# Reshaping a helical minibinder for a DUF1934 protein

The starting design is an 88-residue helical minibinder that lays its second helix across the strands of a DUF1934 domain-containing protein from a Clostridiaceae bacterium. Its third and fourth helices touch the edges of the site.

Target: METRRFRPVSIQIEGTLIASDETPQVYQMAVPGRLYERQDDFRLVYRETATGLGKTMTTIHWKDETRVRIVRTGQASMTLELRPGERGMSRLTMPFGILTFDVETEGIEWNETPRGGQLKLLYILDYGNKQTVQSSMRIKYRFARDDLTNDLLNV

Starting binder: MNKSKDLLLSSFFLEVLYFLPYFLSKKGEKSRSAQKFERSTKRLLKAYKELQNAPPDKEEEAVKKLREAKKEFTSDKHKYVKDQKKKS

Modelled complex:
Amino acid sequence: METRRFRPVSIQIEGTLIASDETPQVYQMAVPGRLYERQDDFRLVYRETATGLGKTMTTIHWKDETRVRIVRTGQASMTLELRPGERGMSRLTMPFGILTFDVETEGIEWNETPRGGQLKLLYILDYGNKQTVQSSMRIKYRFARDDLTNDLLNV
Amino acid sequence: MNKSKDLLLSSFFLEVLYFLPYFLSKKGEKSRSAQKFERSTKRLLKAYKELQNAPPDKEEEAVKKLREAKKEFTSDKHKYVKDQKKKS
Repeated sequence: METRRFRPVSIQIEGTLIASDETPQVYQMAVPGRLYERQDDFRLVYRETATGLGKTMTTIHWKDETRVRIVRTGQASMTLELRPGERGMSRLTMPFGILTFDVETEGIEWNETPRGGQLKLLYILDYGNKQTVQSSMRIKYRFARDDLTNDLLNV
Repeated sequence: MNKSKDLLLSSFFLEVLYFLPYFLSKKGEKSRSAQKFERSTKRLLKAYKELQNAPPDKEEEAVKKLREAKKEFTSDKHKYVKDQKKKS
């Protein structure tokens, strides 16, 4: 059995949600997280705090730009599969009910640097009757600085 | 002065808030608790947008309004959940 290892990262998330006939809602957040690297895939794990539905854990899983899976767990949960050029279905589970919706993936971009990387996700959530939400989400992750950690440990 | 961090709006919670009015309307439920929950959800979304657009000298007022909208949302959510459990 393989021991799971991770690299600590700082994560910056920016994005917009645009509902039909509404002005965009912009968001940004910065959270610590973990990047798990396997032979050919990546998982980015972080918590979102202080929401009206409690705390959630988010896992973003990908290999390349052909597919990204976002799993969110907490009082509400959702698994979102993003695949450019494909239409999918997702389910939002809440303590008071379940809502299903379609997912249209418009784009996935992934760029790596020596200090981390960035995912850009563009998708549309469609829950019928011409009601849609367009999401643009940019996720930057940066590796933690090892020199500061080593200094603290050498006291 | 980003006091709104205490009332953190996550991308997931924001997505849920956009779905809730549709969910509540689509179920065909016309109960008073469902109607109240739908209205407080819409008010919470409006409060987040007002904070997003607030000038710096109005941010504290917008945060206060957001806190009140969140309290109302939480109360109406609990009432709605309670009503749903009584039906079973």

All structures and binding effects here are model predictions, and experiments might show otherwise. Each mutant is built from and compared with the template, the best design so far. Substitutions always refer to the binder.

## 1. S11A+F19P+Y80E

Problem: Binder S11 hydrogen-bonds to target R72, F19 sits among target L92, L99, F101, L125 and Y127, and Y80 touches target F96. What does S11A+F19P+Y80E do?

Solution: Predicted binding is greatly reduced, and the mutant is discarded. No reliable bound arrangement emerges. Proline probably disrupts the second helix, though the three effects cannot be separated.

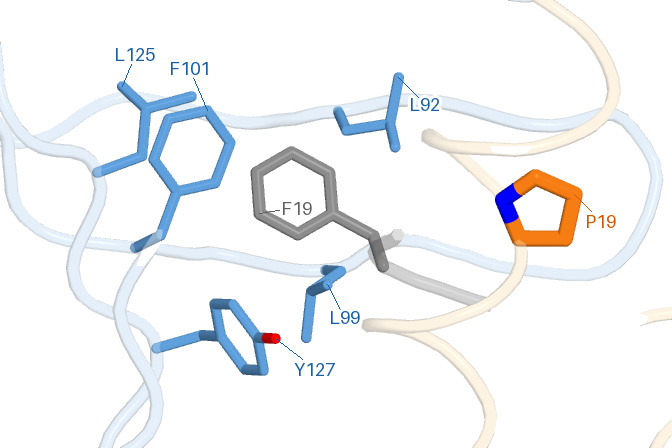
F19P is overlaid on the template's pose near target L92, L99, F101, L125 and Y127, with the old side chain gray, the new one orange and target residues blue. In every panel, a dashed line is a polar contact in that particular model; some don't hold up in repeat predictions, and the text doesn't count them.

## 2. K49R

Problem: Binder K49 forms a salt bridge with target E22 and hydrogen-bonds to the target T23 backbone. How does K49R compare?

Solution: Predicted binding is essentially unchanged, so the template stays. Arginine only grazes target T23, P24 and Q25, suggesting that the lysine's bonds contribute little.

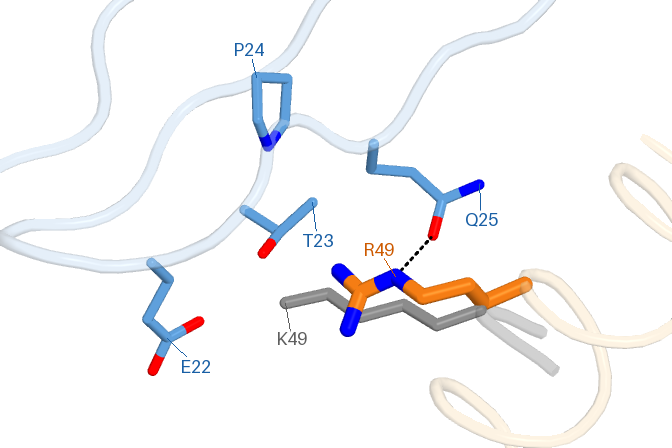
K49R is shown with target E22, T23, P24 and Q25.

## 3. F13M

Problem: Binder F13 rests against target T51, G52 and L53. What follows from F13M?

Solution: The substitution is computed to be neutral and is not kept. Methionine touches target A50, T51 and L53, so this patch apparently accepts a nonpolar chain in place of a ring.

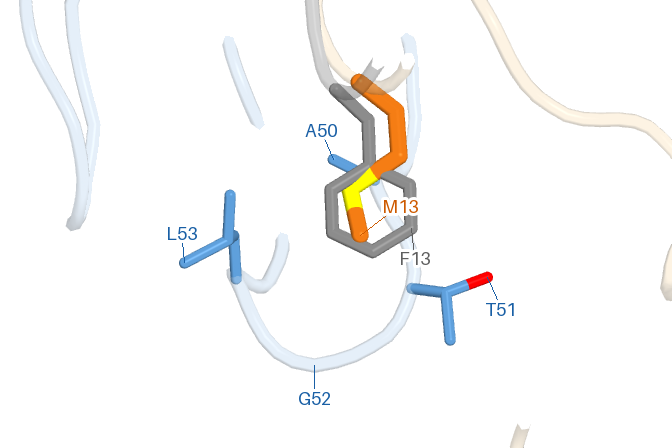
F13M is shown with target A50, T51, G52 and L53.

## 4. L20P

Problem: Binder L20, in the second helix, contacts target M94 and F96. How does L20P fare?

Solution: It is predicted to destabilize the complex severely and is dropped. The binder cannot be placed with confidence. Proline lacks the amide hydrogen needed for helical hydrogen bonding and likely distorts the main binding helix.

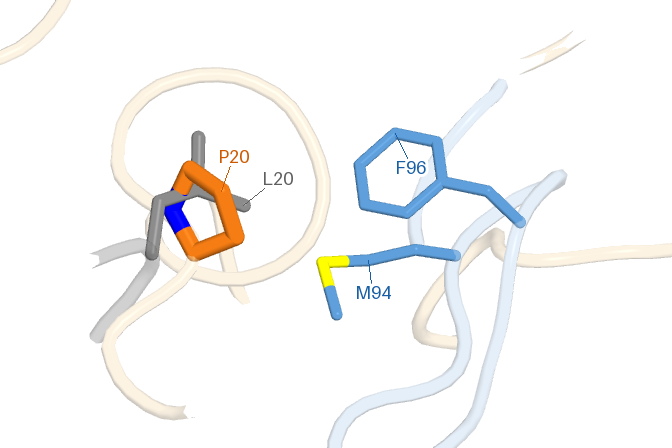
L20P is overlaid on the template's pose beside target M94 and F96.

## 5. Y48N

Problem: Binder Y48, in the third helix, only brushes target Q25. What is the effect of Y48N?

Solution: Predicted binding is improved, and this mutant becomes the template. Asparagine hydrogen-bonds to target Q25, as does the backbone of binder L45. The smaller polar side chain may let the helix settle against that glutamine.

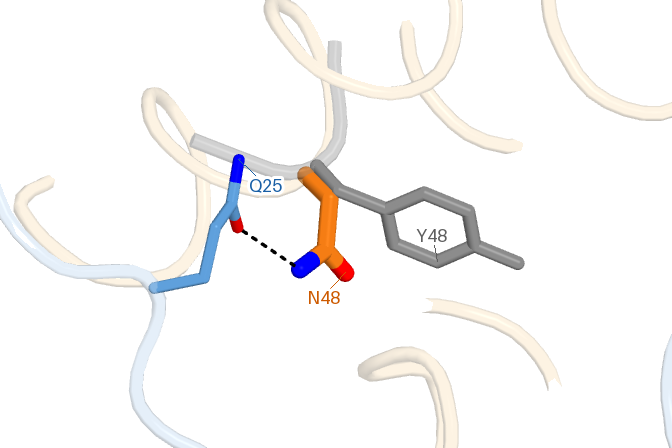
Y48N is shown with target Q25.

## 6. F19L

Problem: Binder F19 occupies the hydrophobic patch of target L92, L99, F101, L125 and Y127. What happens with F19L?

Solution: The substitution is computed to be favorable and joins the template. Leucine keeps all those neighbors except L125, and binder Y18 gains a hydrogen bond to target Q25. A smaller nonpolar group that still suits a helix may seat more comfortably here.

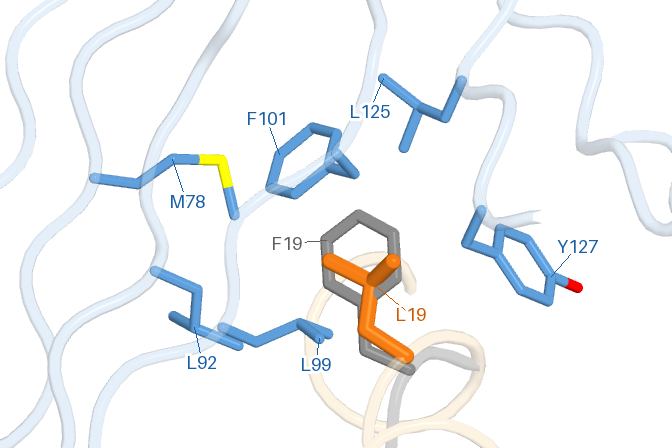
F19L is shown with target M78, L92, L99, F101, L125 and Y127.

## 7. Q84E

Problem: Binder Q84, in the fourth helix, has no lasting contact with the target. What comes of Q84E?

Solution: Predicted binding is about the same, and the template stands. Glutamate also stays clear of the target, which probably explains the indifference. Binder Y18 loses its bond to target Q25 at no evident cost.

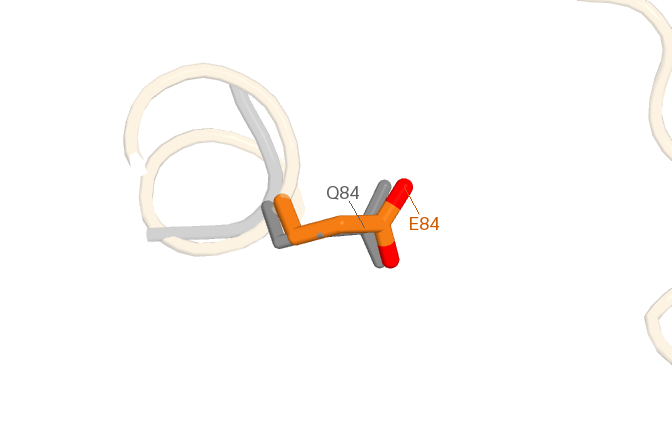
Q84E is shown with no target residue close enough to draw.

## 8. T74L

Problem: Binder T74 lightly touches target G52. Where does T74L lead?

Solution: It is expected neither to help nor to hurt, and is set aside. Leucine merely skims target T51 and G52, likely burying too little surface to matter.

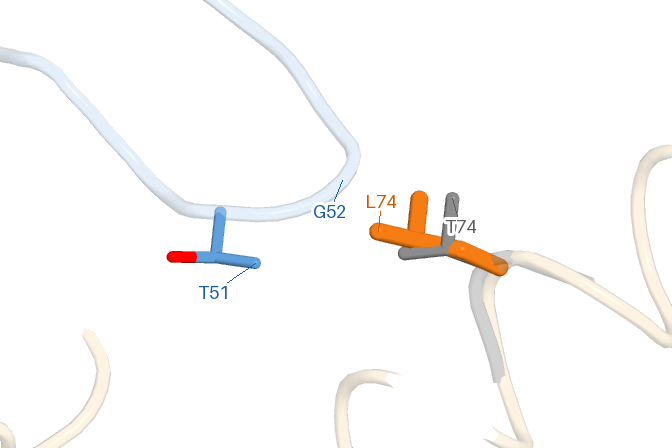
T74L is shown with target T51 and G52.

## 9. S10K+F12Q+Q52I

Problem: Binder S10 hydrogen-bonds to target E48, F12 contacts target T56, R72, A76 and M78, and Q52 bonds to the backbone of target P24 and V26. How does S10K+F12Q+Q52I compare?

Solution: The combination is expected to hurt binding and is not carried forward. Lysine touches target M29 and E48 without the hydrogen bond, glutamine loses target A76 and M78, and isoleucine cannot make the backbone bonds. Any of these losses could contribute.

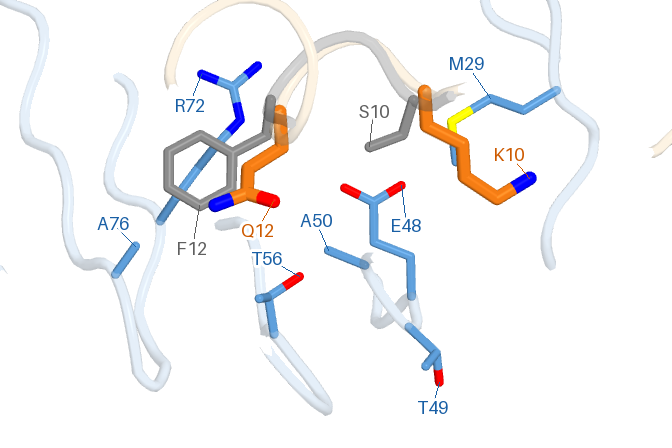
F12Q and S10K are shown with target M29, E48, T49, A50, T56, R72 and A76.

## 10. K70Y

Problem: Binder K70 lies against target T51. What does K70Y bring?

Solution: Predicted binding holds roughly level, so lysine remains. Tyrosine touches target G52 instead, while binder K77 loses its bond to that glycine's backbone. Contacts along this loop seem interchangeable.

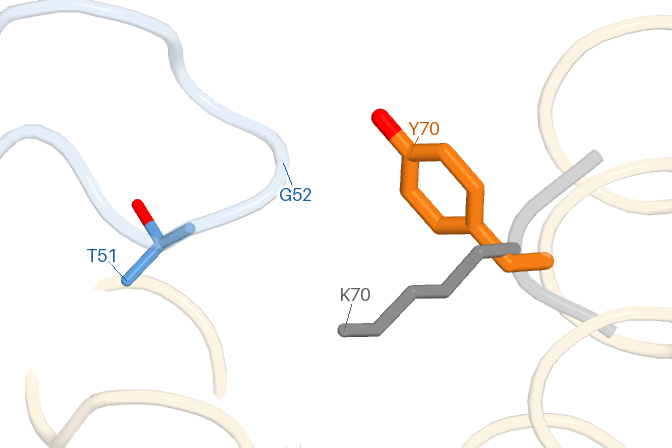
K70Y is shown with target T51 and G52.

## 11. K49N

Problem: Binder K49 pairs with target E22, hydrogen-bonds to target T23 and touches target Q25. What is the result of K49N?

Solution: The change is computed to be neutral and is not adopted. Asparagine gives up the salt bridge but touches target T23 and bonds to the target P24 backbone. As with arginine earlier, the charge pair appears dispensable, perhaps because water competes for it.

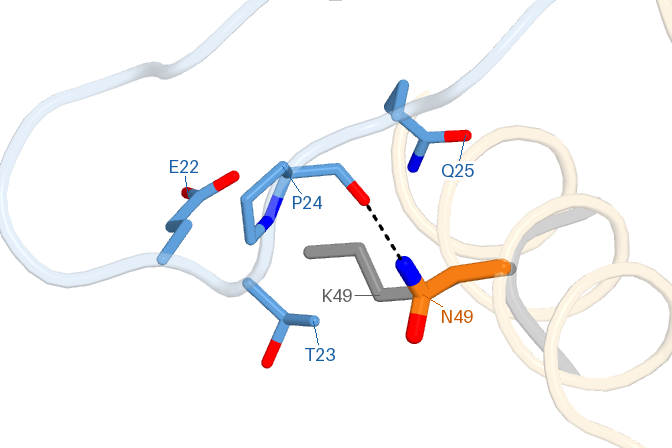
K49N is shown with target E22, T23, P24 and Q25.

## 12. F12K

Problem: The ring of binder F12 nestles among target T56, R72, A76 and M78. How does F12K fare?

Solution: It is predicted to destabilize the complex, and phenylalanine stays. Lysine still touches target T56 and R72 and bonds to the target A76 backbone, but loses target M78. That bond probably cannot repay the lost ring packing, and a positive charge beside the arginine may add a penalty.

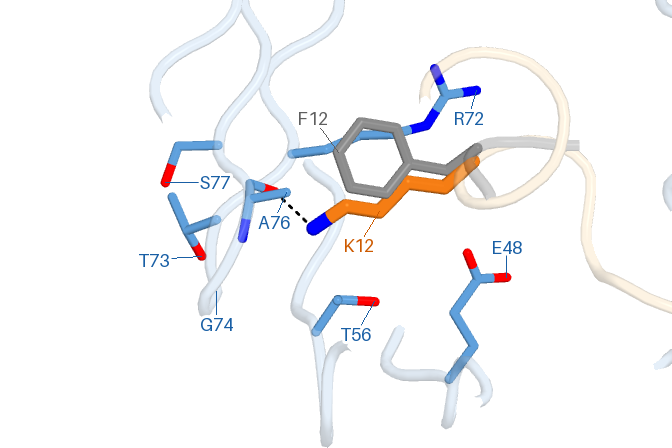
F12K is shown with target E48, T56, R72, T73, G74, A76 and S77.

## 13. S11D+F13L+E15I

Problem: Binder S11 hydrogen-bonds to target R72, F13 contacts target A50, T51 and L53, and E15 lies against target L17 and L125 while bonding to target Y123. What does S11D+F13L+E15I do?

Solution: Together they are expected to help binding, and all three enter the template. Aspartate forms a salt bridge with target R72, despite the like charge of target E48 nearby. Leucine keeps the same neighbors, and isoleucine trades the hydrogen bond for contact with target M78. The salt bridge and the removal of a charge from nonpolar surroundings are plausible causes, but neither is isolated.

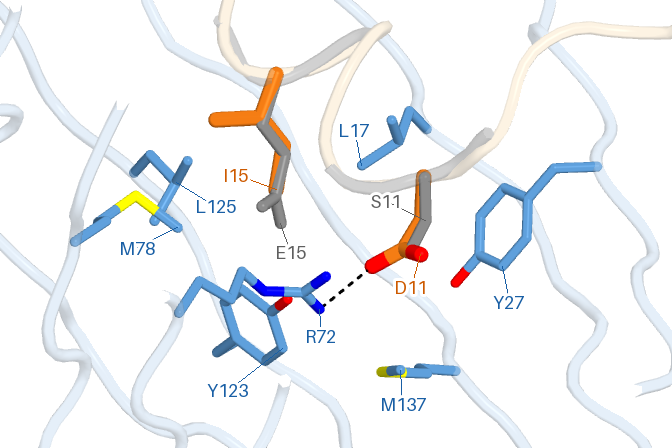
E15I and S11D are shown with target L17, Y27, R72, M78, Y123, L125 and M137.

## 14. I15M+L19Y+Q52E

Problem: Binder I15 touches target L17, M78 and L125, L19 touches target L92, L99, F101 and Y127, and Q52 bonds to the backbone of target P24 and V26. What follows from I15M+L19Y+Q52E?

Solution: This mutant is computed to be unfavorable, leaving the template in place. Methionine gains target Y123 and Y127 but loses M78, tyrosine loses target L92 and F101, and glutamate loses the bond to target P24. Tyrosine may be too bulky and polar for its patch, though any of the three could be responsible.

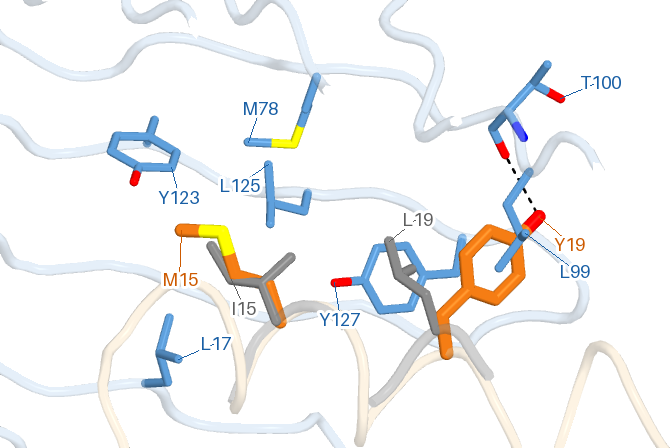
I15M and L19Y are shown with target L17, M78, L99, T100, Y123, L125 and Y127.

## 15. K49R

Problem: Binder K49 still engages target E22, T23 and Q25. How does K49R behave on the current template?

Solution: Predicted binding is again about unchanged, and lysine is retained. This time arginine reproduces the salt bridge and hydrogen bonds. The outcome is similar with or without them, suggesting a tolerant position.

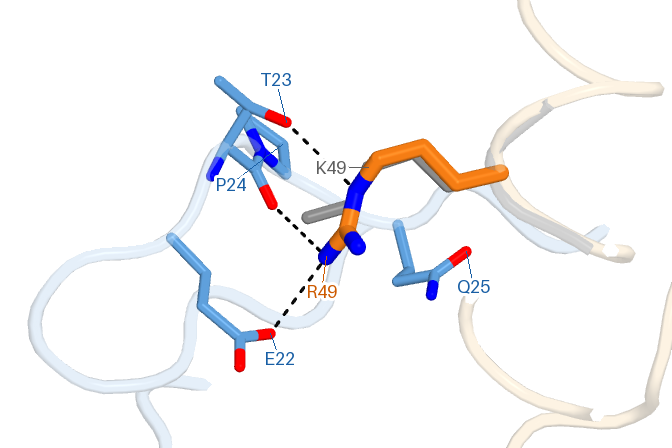
K49R is shown with target E22, T23, P24 and Q25.

## 16. D6G+F12L+I15Y

Problem: Binder D6 grazes target Q28, F12 now contacts target L53, T56, R72, A76, M78 and L92, and I15 touches target L17, M78 and L125. What is the effect of D6G+F12L+I15Y?

Solution: Predicted binding is reduced, so the mutant is dropped. Glycine makes no lasting contact, and leucine loses target L53, A76 and L92, while tyrosine adds hydrogen bonds to target Y123 and S135. An underfilled pocket at binder position 12 would fit the earlier results, but the other substitutions may share responsibility.

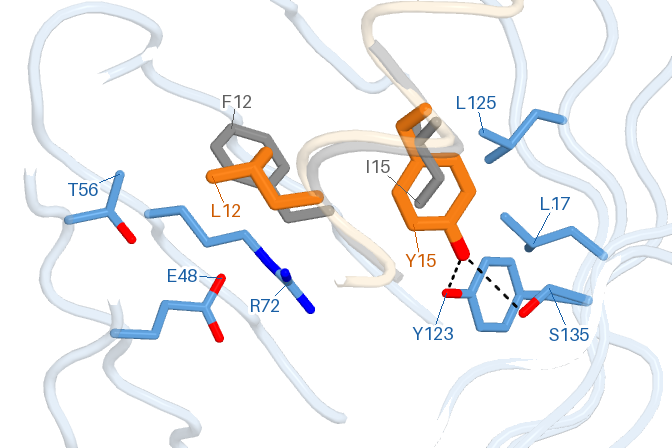
F12L and I15Y are shown with target L17, E48, T56, R72, Y123, L125 and S135.

## What the target wants

The best design carries S11D+F13L+E15I+F19L+Y48N. Its predicted binding is greatly improved over the start, and its interface is modelled with confidence.

Final binder: MNKSKDLLLSDFLLIVLYLLPYFLSKKGEKSRSAQKFERSTKRLLKANKELQNAPPDKEEEAVKKLREAKKEFTSDKHKYVKDQKKKS

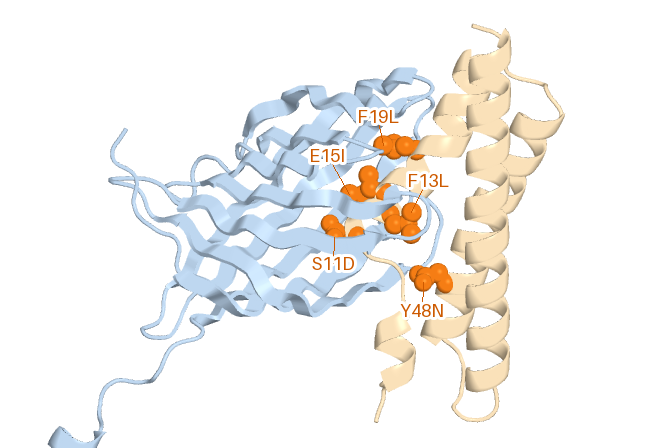
The final complex is shown with the target pale blue, the binder pale orange and the substituted side chains as orange spheres.

The predictions favor an unbroken second helix with a hydrophobic face. That means phenylalanine at binder position 12, between target R72 and M78, and leucine at 19, against target L92, L99 and F101. Binder L20 and F23 cover target M94 and F96, and position 13 accepts several nonpolar side chains. Isoleucine at 15 and aspartate at 11, facing target R72, are favored as part of a group.

At the rim, the predictions favor a small hydrogen-bonding side chain at binder position 48, beside target Q25. Binder Q52 bonds to the target backbone and seems worth keeping, though it is never substituted alone. Binder positions 49, 70, 74 and 84 are indifferent to the changes tried.

The predictions argue against proline in the binding helix and lysine at binder position 12. Less conclusively, they also disfavor glutamine or leucine at 12 and tyrosine at 19.